# Side-chain recognition between a minibinder and a putative pre-16S rRNA nuclease

The target is a putative pre-16S rRNA nuclease from bacteria.

Target sequence: MRIIGLDVGERTIGLAVSDPFGWTAQGIETIRRKGDLAEDLDHLKRVISQYGVEKVVVGLPRNMNGTLGPSAQRAQEIAGIIGKETGLPVEMWDERLSTTAAERTLLEGNVRRAKRKQVIDQMAAVIILQGYLDFCGKNKSP

Starting minibinder sequence: GVEALLAYGRRELREEGFSDEIIQVHINQLRELLNDFKDVMSPKALERFAKEFVEISKKRAAINEAQLQ

This is the structural model for those sequences.
């Protein structure tokens, strides 16, 4: 099952997809938001079709104190619209629920040192999706 | 280079006894990350990153192999 992970920013949406087994995340691209949500959704639908995606995971960027700010509210709004428009299951993923803190720290530390914007944007989506996949791997029960 | 680090990672996972299918999935992830970082990291930093990532991959591969059973 291919899963797509989204990092919803103010000006960009970072995209990552899983392998067909749902084990590892790979960054694929960044959508530059055009100010028209319908155009952004059309782009996302093309990517979903291209990779044969069956589930959507959206990062939930909580404030450091655990509360939901404007960025989290926008991510929730966009996730709801995606679910309605695609008919796919959509799940919010709190990045603080990562299954291994060391793995997340390694990725975040190296992404923060990188000075190329496109790498940073894609890596945020990879971190979100990989954390979700790791959580599902540890907590799947038949 | 990148190919040498991928060969290292593949060898490390094979020594742990994982299937070729599991190994290939994790090596594909490492390949993408190394290609993304090779232009923004020194060769020494890239090597350190790859070695630490391989250790994480061993843990993930063990979980994924258990799911196949």
């Amino acid at each position: 099952m291919r899963i797509i992970g989204l990092d919803v920013g103010e000006r960009t949406i970072g995209l990552a997809v899983s392998d067909p087994f749902g084990w590892t995340a790979q960054g694929i691209e960044t959508i530059r938001r055009k100010g028209d949500l319908a155009e952004d959704l059309d782009h996302l639908k093309r990517v979903i079709s291209q990779y044969g995606v069956e589930k959507v995971v959206v990062g939930l960027p909580r404030n450091m104190n655990g509360t939901l700010g404007p960025s989290a509210q926008r991510a929730q709004e966009i996730a709801g619209i995606i679910g309605k428009e695609t008919g796919l299951p959509v799940e919010m993923w709190d990045e603080r629920l990562s299954t291994t803190a060391a793995e997340r720290t390694l990725l975040e530390g190296n992404v923060r040192r990188a000075k190329r914007k496109q790498v940073i944007d894609q890596m945020a989506a990879v971190i979100i999706l990989q954390g979700y996949l790791d959580f599902c791997g540890k907590n799947k029960s038949p | 280079g990148v190919e040498a680090l991928l060969a290292y990672g593949r060898r490390e996972l094979r020594e742990e006894g994982f299937s070729d299918e599991i190994i290939q999935v994790h090596i594909n992830q490492l390949r993408e990350l190394l290609n993304d970082f090779k232009d923004v990291m020194s060769p020494k930093a890239l090597e350190r990153f790859a070695k630490e990532f391989v250790e994480i991959s061993k843990k993930r591969a063990a979980i994924n192999e258990a799911q196949l059973q």

None of these binders has been made or assayed; all structures and binding effects are predictions.

## The binder's helices and their connecting loop

In round 1, N64->F is applied to the starting design and is predicted to disfavor binding. N64, in binder helix 3, rests against target W23. Phenylalanine might seem a natural partner for tryptophan, but the variant cannot be placed reliably on the target, so its contacts are unknown. The ring may be too bulky here. The starting design remains the parent, the best design so far, on which each new replacement is made.

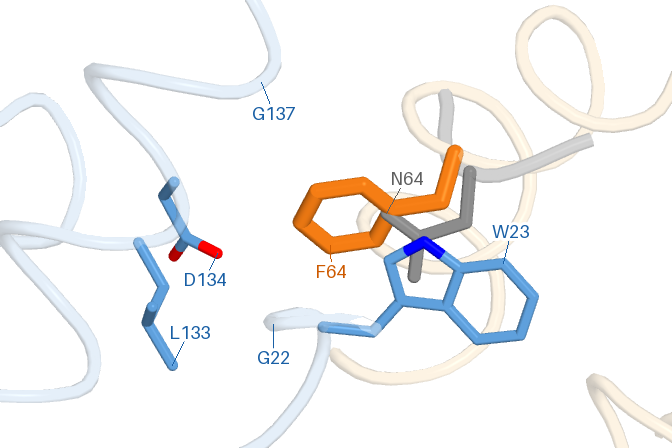
N64->F near target W23, L133 and G137, with the old side chain in gray, the new one in orange and target residues in blue. Here and below, any dashes link polar atoms that lie close in one sampled model; a bond that most other predictions lack is treated as absent in the text.

In round 2, M41->L undermines the predicted interaction. M41 lies in the loop between binder helices 2 and 3 and touches target N110. The leucine variant has no dependable bound structure. Both residues are hydrophobic, so the longer, unbranched shape of methionine may be what matters. The parent keeps M41.

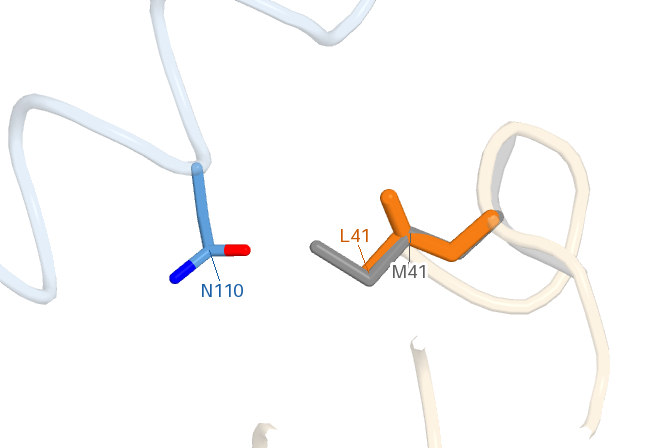
M41->L beside target N110, with the variant laid onto the parent's pose.

According to the prediction, R60->T in round 3 makes the binder worse at holding the target. From helix 3, R60 forms salt bridges with target E103 and D134 and leans on Q130. The variant's placement is uncertain, but short, neutral threonine cannot form either bridge, which plausibly accounts for the loss. R60 stays.

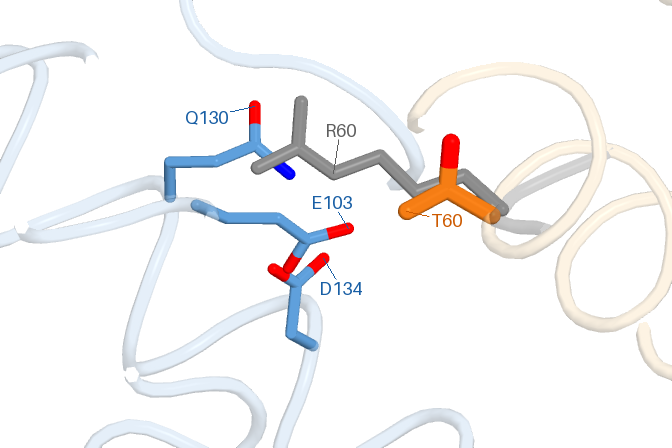
R60->T overlaid on the parent's pose, with target E103, Q130 and D134.

Judged against the parent, I22->Y in round 4 confers diminished predicted binding. I22, in binder helix 2, lies against target W23. No trustworthy arrangement emerges for the tyrosine variant, so it is only an inference that a large ring with a polar tip fits less well than a compact aliphatic group. The replacement is dropped.

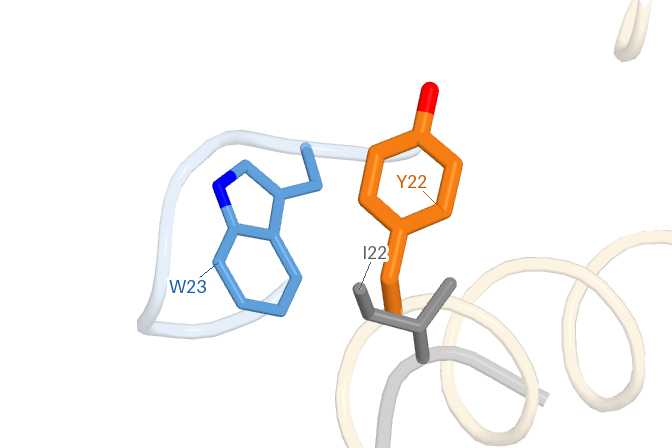
I22->Y next to target W23.

## The target's strand and the surfaces around M123 and L106

Applied to the parent in round 5, E32->W strongly favors binding in the model. E32, in binder helix 2, touches only target Q26. Tryptophan keeps that contact, extends over target G27, M123 and V126, and hydrogen-bonds to the G27 backbone. The indole seems to suit a site where a strand meets a helix, offering an NH to the former and a broad nonpolar face to the latter. The binder's loop also gains backbone hydrogen bonds to target R112. This variant becomes the parent.

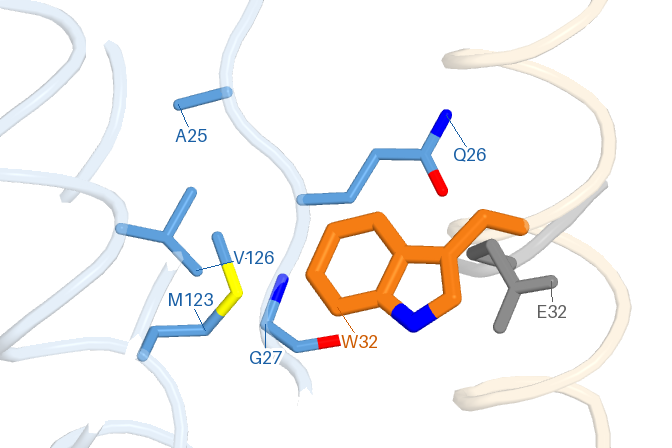
E32->W among target Q26, G27, M123 and V126.

With E52->D in round 6, the predicted interaction is essentially undisturbed. Both acids, on binder helix 3, touch target L106, so the extra methylene of glutamate appears dispensable. Contacts around the binder's loop rearrange without a clear net effect, and the parent retains E52.

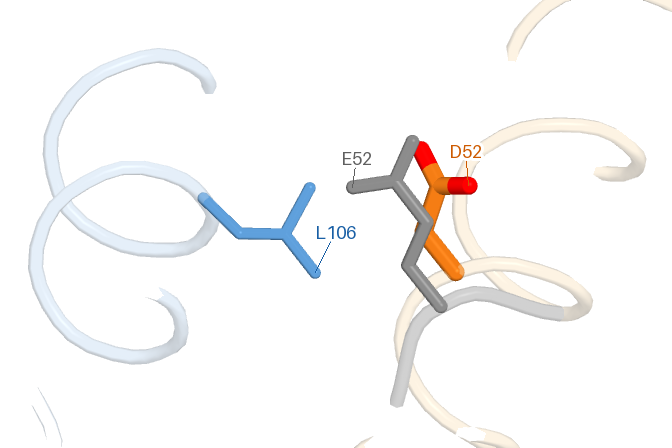
E52->D beside target L106.

The prediction for round 7 is that F53->Y makes the binder no better or worse at holding the target. F53, in helix 3, only grazes target E103 and L106. Tyrosine settles against both, reaches L107 and hydrogen-bonds to E103. The cost of taking water away from these polar groups may offset the new bond. F53 is kept.

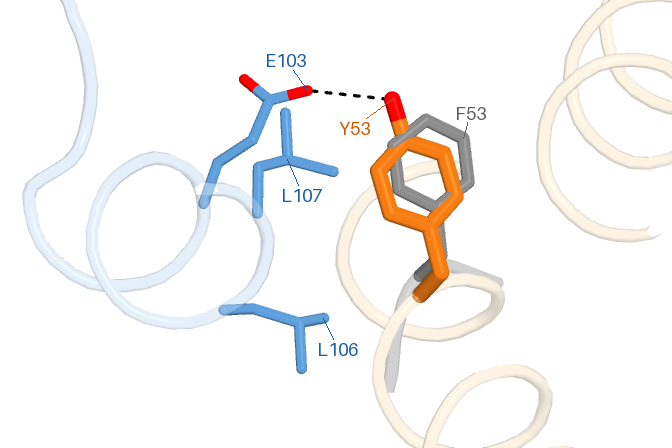
F53->Y with target E103, L106 and L107.

## Helix 2 along the target's F21 to Q26 segment

Compared with the parent, E21->A in round 8 confers weaker predicted binding. Binder E21 lies against target F21, whereas alanine loses that contact and merely brushes target W23. Glutamate's methylene groups probably cover part of the aromatic ring, which a lone methyl cannot reach. The parent is unchanged.

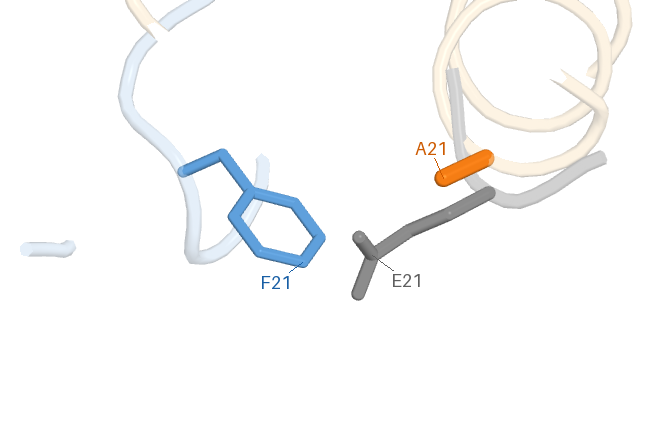
Binder E21->A near target F21.

In round 9, H26->N + F53->Q, applied to the parent, is predicted to disfavor binding. Binder H26 sits against target T24, which asparagine scarcely reaches. On helix 3, glutamine trades the glancing contacts of F53 for a hydrogen bond to target E103. This round alone cannot divide the loss between the replacements, and neither is carried forward.

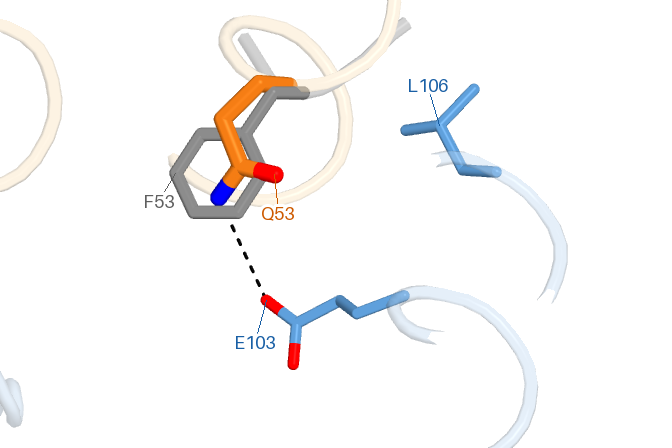
F53->Q, one replacement of the pair, with target E103 and L106.

Owing to Q29->T in round 10, the modelled interaction is severely undermined. Binder Q29 rests on target T24 and hydrogen-bonds to both the A25 backbone and Q130, linking a strand and a helix of the target. Threonine bonds to target T24 and Q26 instead, and binder V25 loses contact with T24. The substitute bonds are apparently not equivalent, perhaps because only the longer amide spans both structural elements. Q29 stays.

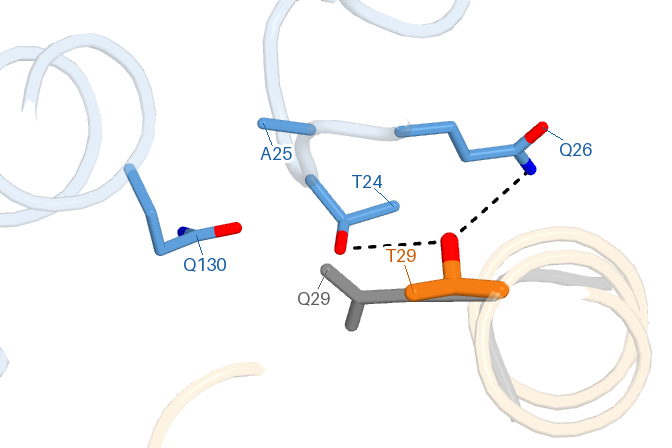
Q29->T among target T24, A25, Q26 and Q130.

According to the prediction, H26->N alone in round 11 leaves the binder worse at holding the target. Close contact with target T24 again fades to a light touch, suggesting that the imidazole fills space the smaller amide leaves open. This replacement could therefore account for the loss in round 9 without any harm from F53->Q. The parent keeps H26.

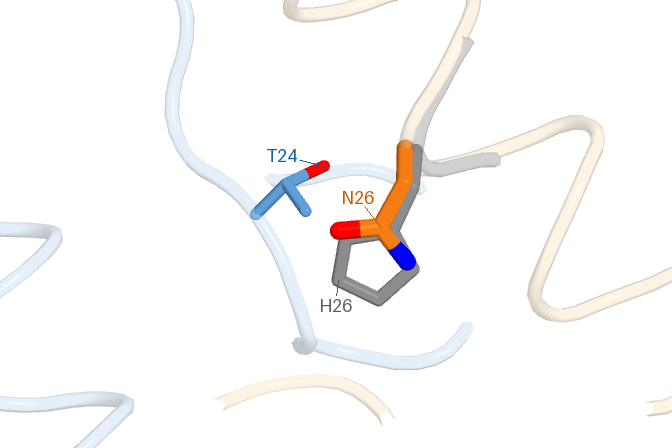
H26->N beside target T24.

## Helix 3, the loop and the contact at target G27

Judged against the parent, F49->R + R60->K in round 12 confers greatly diminished predicted binding. Binder F49 lies against target L106, L107 and N110. Arginine keeps the L106 contact and hydrogen-bonds to N110, but brings its positive charge close to target R113. Lysine at binder position 60 preserves both salt bridges yet no longer lies against target Q130 and D134.

The binder also shifts, and its L33 leaves target M123. Charge repulsion and poorer packing may both contribute, though their shares cannot be separated. The pair is discarded.

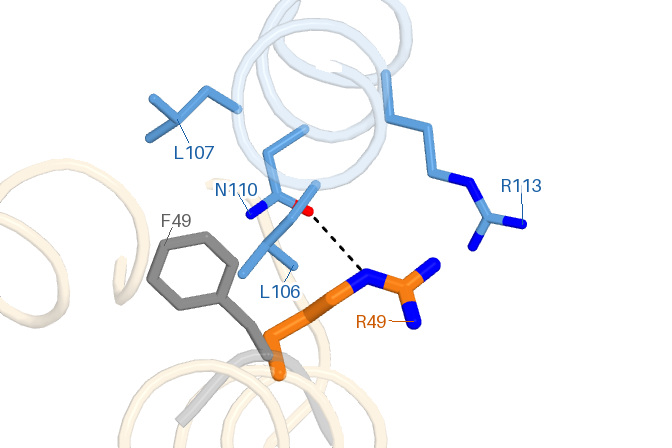
F49->R, one replacement of the pair, with target L106, L107, N110 and R113.

Applied to the parent in round 13, M41->W + Q67->Y disfavors binding in the model. In the binder's loop, M41 touches target N110 and V111, while tryptophan touches only N110. Near the end of helix 3, tyrosine keeps the contact of Q67 with target G137 and adds K140. Other contacts are both gained and lost, leaving no clear cause. Neither replacement is retained.

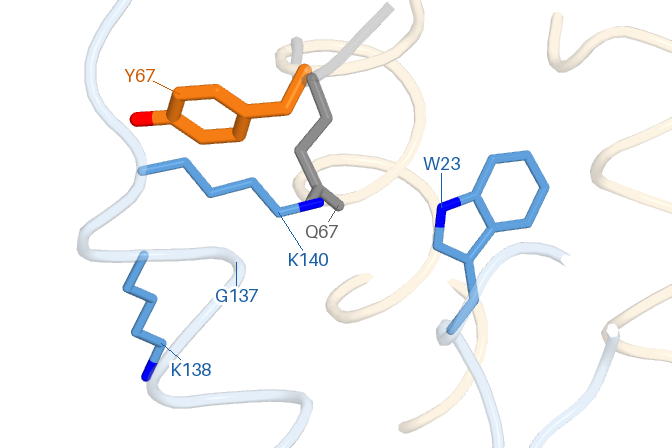
Q67->Y, one replacement of the pair, near target W23, G137 and K140.

In round 14, W32->Q sharply undermines the predicted interaction. Glutamine still touches target Q26 and G27 and still hydrogen-bonds to the G27 backbone, but it gives up M123 and V126. Because the bond survives, the value of tryptophan probably lies largely in covering those two hydrophobic residues. W32 remains in the parent.

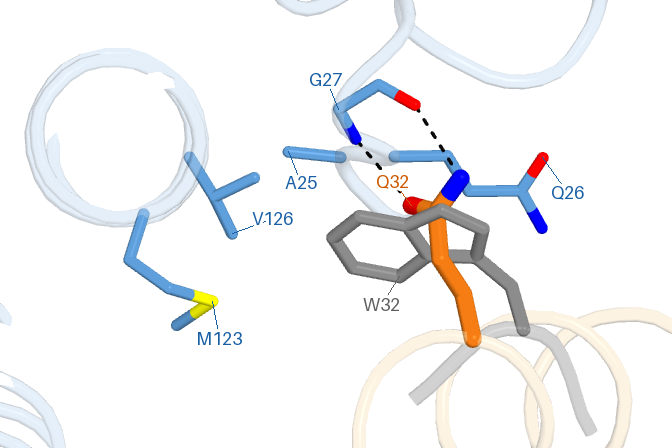
W32->Q among target Q26, G27, M123 and V126.

## The aromatic loop at target F21 and W23

In round 15, L68->V is predicted to make the binder neither better nor worse at holding the target. Both side chains, at the tip of helix 3, meet target W23, so a smaller aliphatic group seems sufficient. The parent keeps L68.

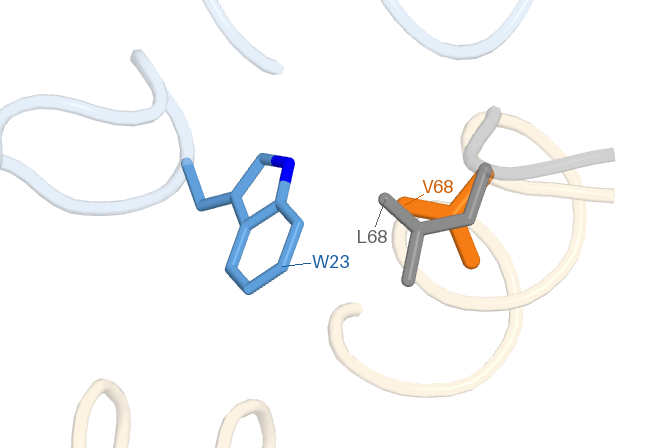
L68->V next to target W23.

Relative to the parent, E21->I + I22->V in round 16 confers improved predicted binding. The partners are unchanged: binder position 21 meets target F21, and position 22 meets target W23. Isoleucine may offer the phenyl ring a better nonpolar surface than glutamate does, and valine may fit more easily against the indole. The backbone of binder N28 also gains a hydrogen bond to target Q26. Neither replacement can be credited alone, and both enter the new parent.

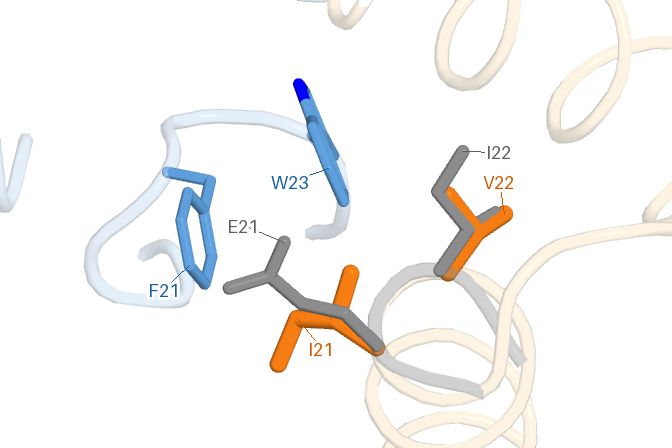
E21->I + I22->V with target F21 and W23.

## The end of helix 2 and target M123

Applied to this parent in round 17, D36->L favors binding in the model. Binder D36 makes only marginal contact with target V119 and M123, whereas leucine settles against M123. Nearby, binder V40 moves from target A114 and R116 to K115 and V119. The likely benefit is that a hydrophobic surface now faces a nonpolar side chain in place of a carboxylate. The variant becomes the parent.

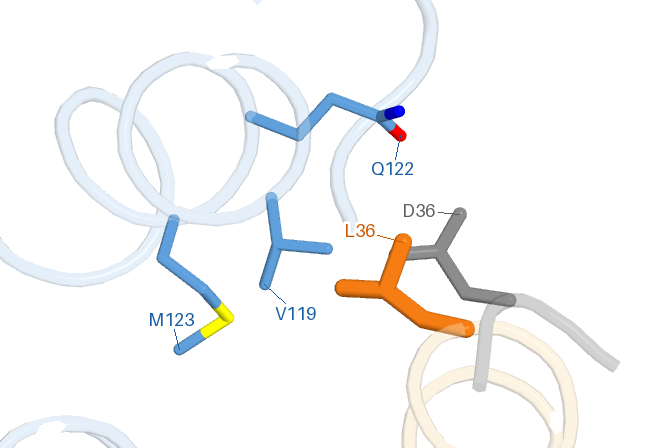
D36->L near target V119, Q122 and M123.

## The flanks at target F21 and N110

With I21->L in round 18, the computed interaction is about the same. Leucine maintains the contact with target F21 and also reaches W23. The binder's position 21 appears to accept either branching pattern in a nonpolar side chain of this size. I21 stays.

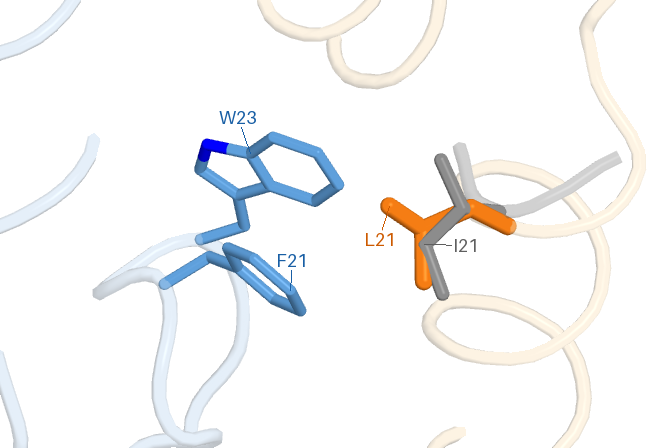
I21->L with target F21 and W23.

According to the prediction, F49->I in round 19 leaves the binder's hold on the target much as it was. In this parent, F49 of helix 3 has no consistent target partner. Isoleucine touches target N110, while binder L33 and L36 lose M123 and L33 gains target L107. These changes may cancel, and the parent is retained.

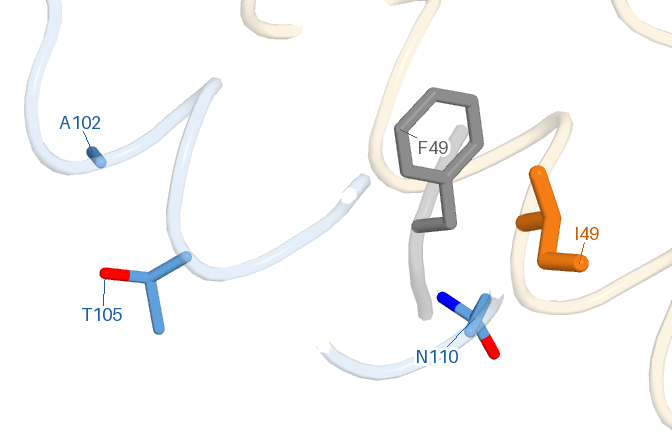
F49->I near target A102, T105 and N110.

## The whole interface

The best design carries E21->I + I22->V + E32->W + D36->L, all in helix 2, and is predicted to bind far better than the starting design.

Final minibinder sequence: GVEALLAYGRRELREEGFSDIVIQVHINQLRWLLNLFKDVMSPKALERFAKEFVEISKKRAAINEAQLQ

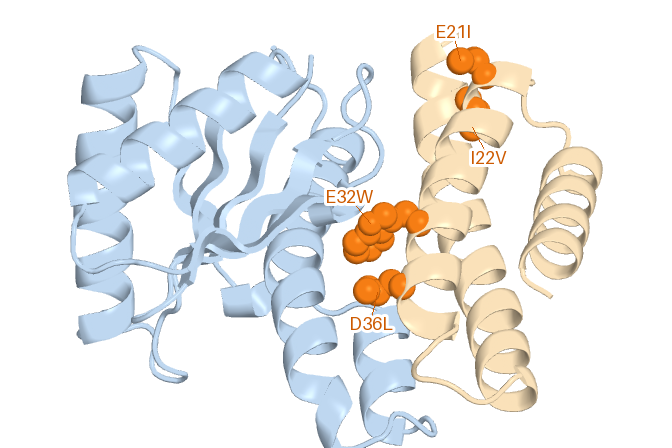
The final complex, with the target in pale blue, the binder in pale orange and side chains that differ from the start as orange spheres.

The predictions favor a binder anchored by two residues of helix 2. Position 32 calls for tryptophan, which covers target M123 and V126 while bonding to the G27 backbone. Position 29 calls for glutamine, long enough to bond to both the target's A25 backbone and Q130. Around them, the favored binder has histidine at 26 against target T24 and leucine at 36 against M123. It meets target F21 and W23 with aliphatic groups: isoleucine or leucine at 21, together with valine at 22.

Beyond helix 2, the predictions favor keeping methionine at binder position 41, asparagine at 64, and arginine at 60, where it pairs with target D134. Binder positions 49, 52, 53 and 68 tolerate the conservative replacements tried, with no clear predicted gain.

The changes to avoid are shortening the binder's side chains at 26, 29, 32 or 60, trimming 21 to alanine, and placing aromatic rings at 22 or 64. A positive charge near target R113 is also suspect, although it appears only within a pair of replacements. On this target, an added hydrogen bond does not by itself improve predicted binding; the gains come in variants that bring hydrophobic side chains, in place of acidic ones, against nonpolar patches.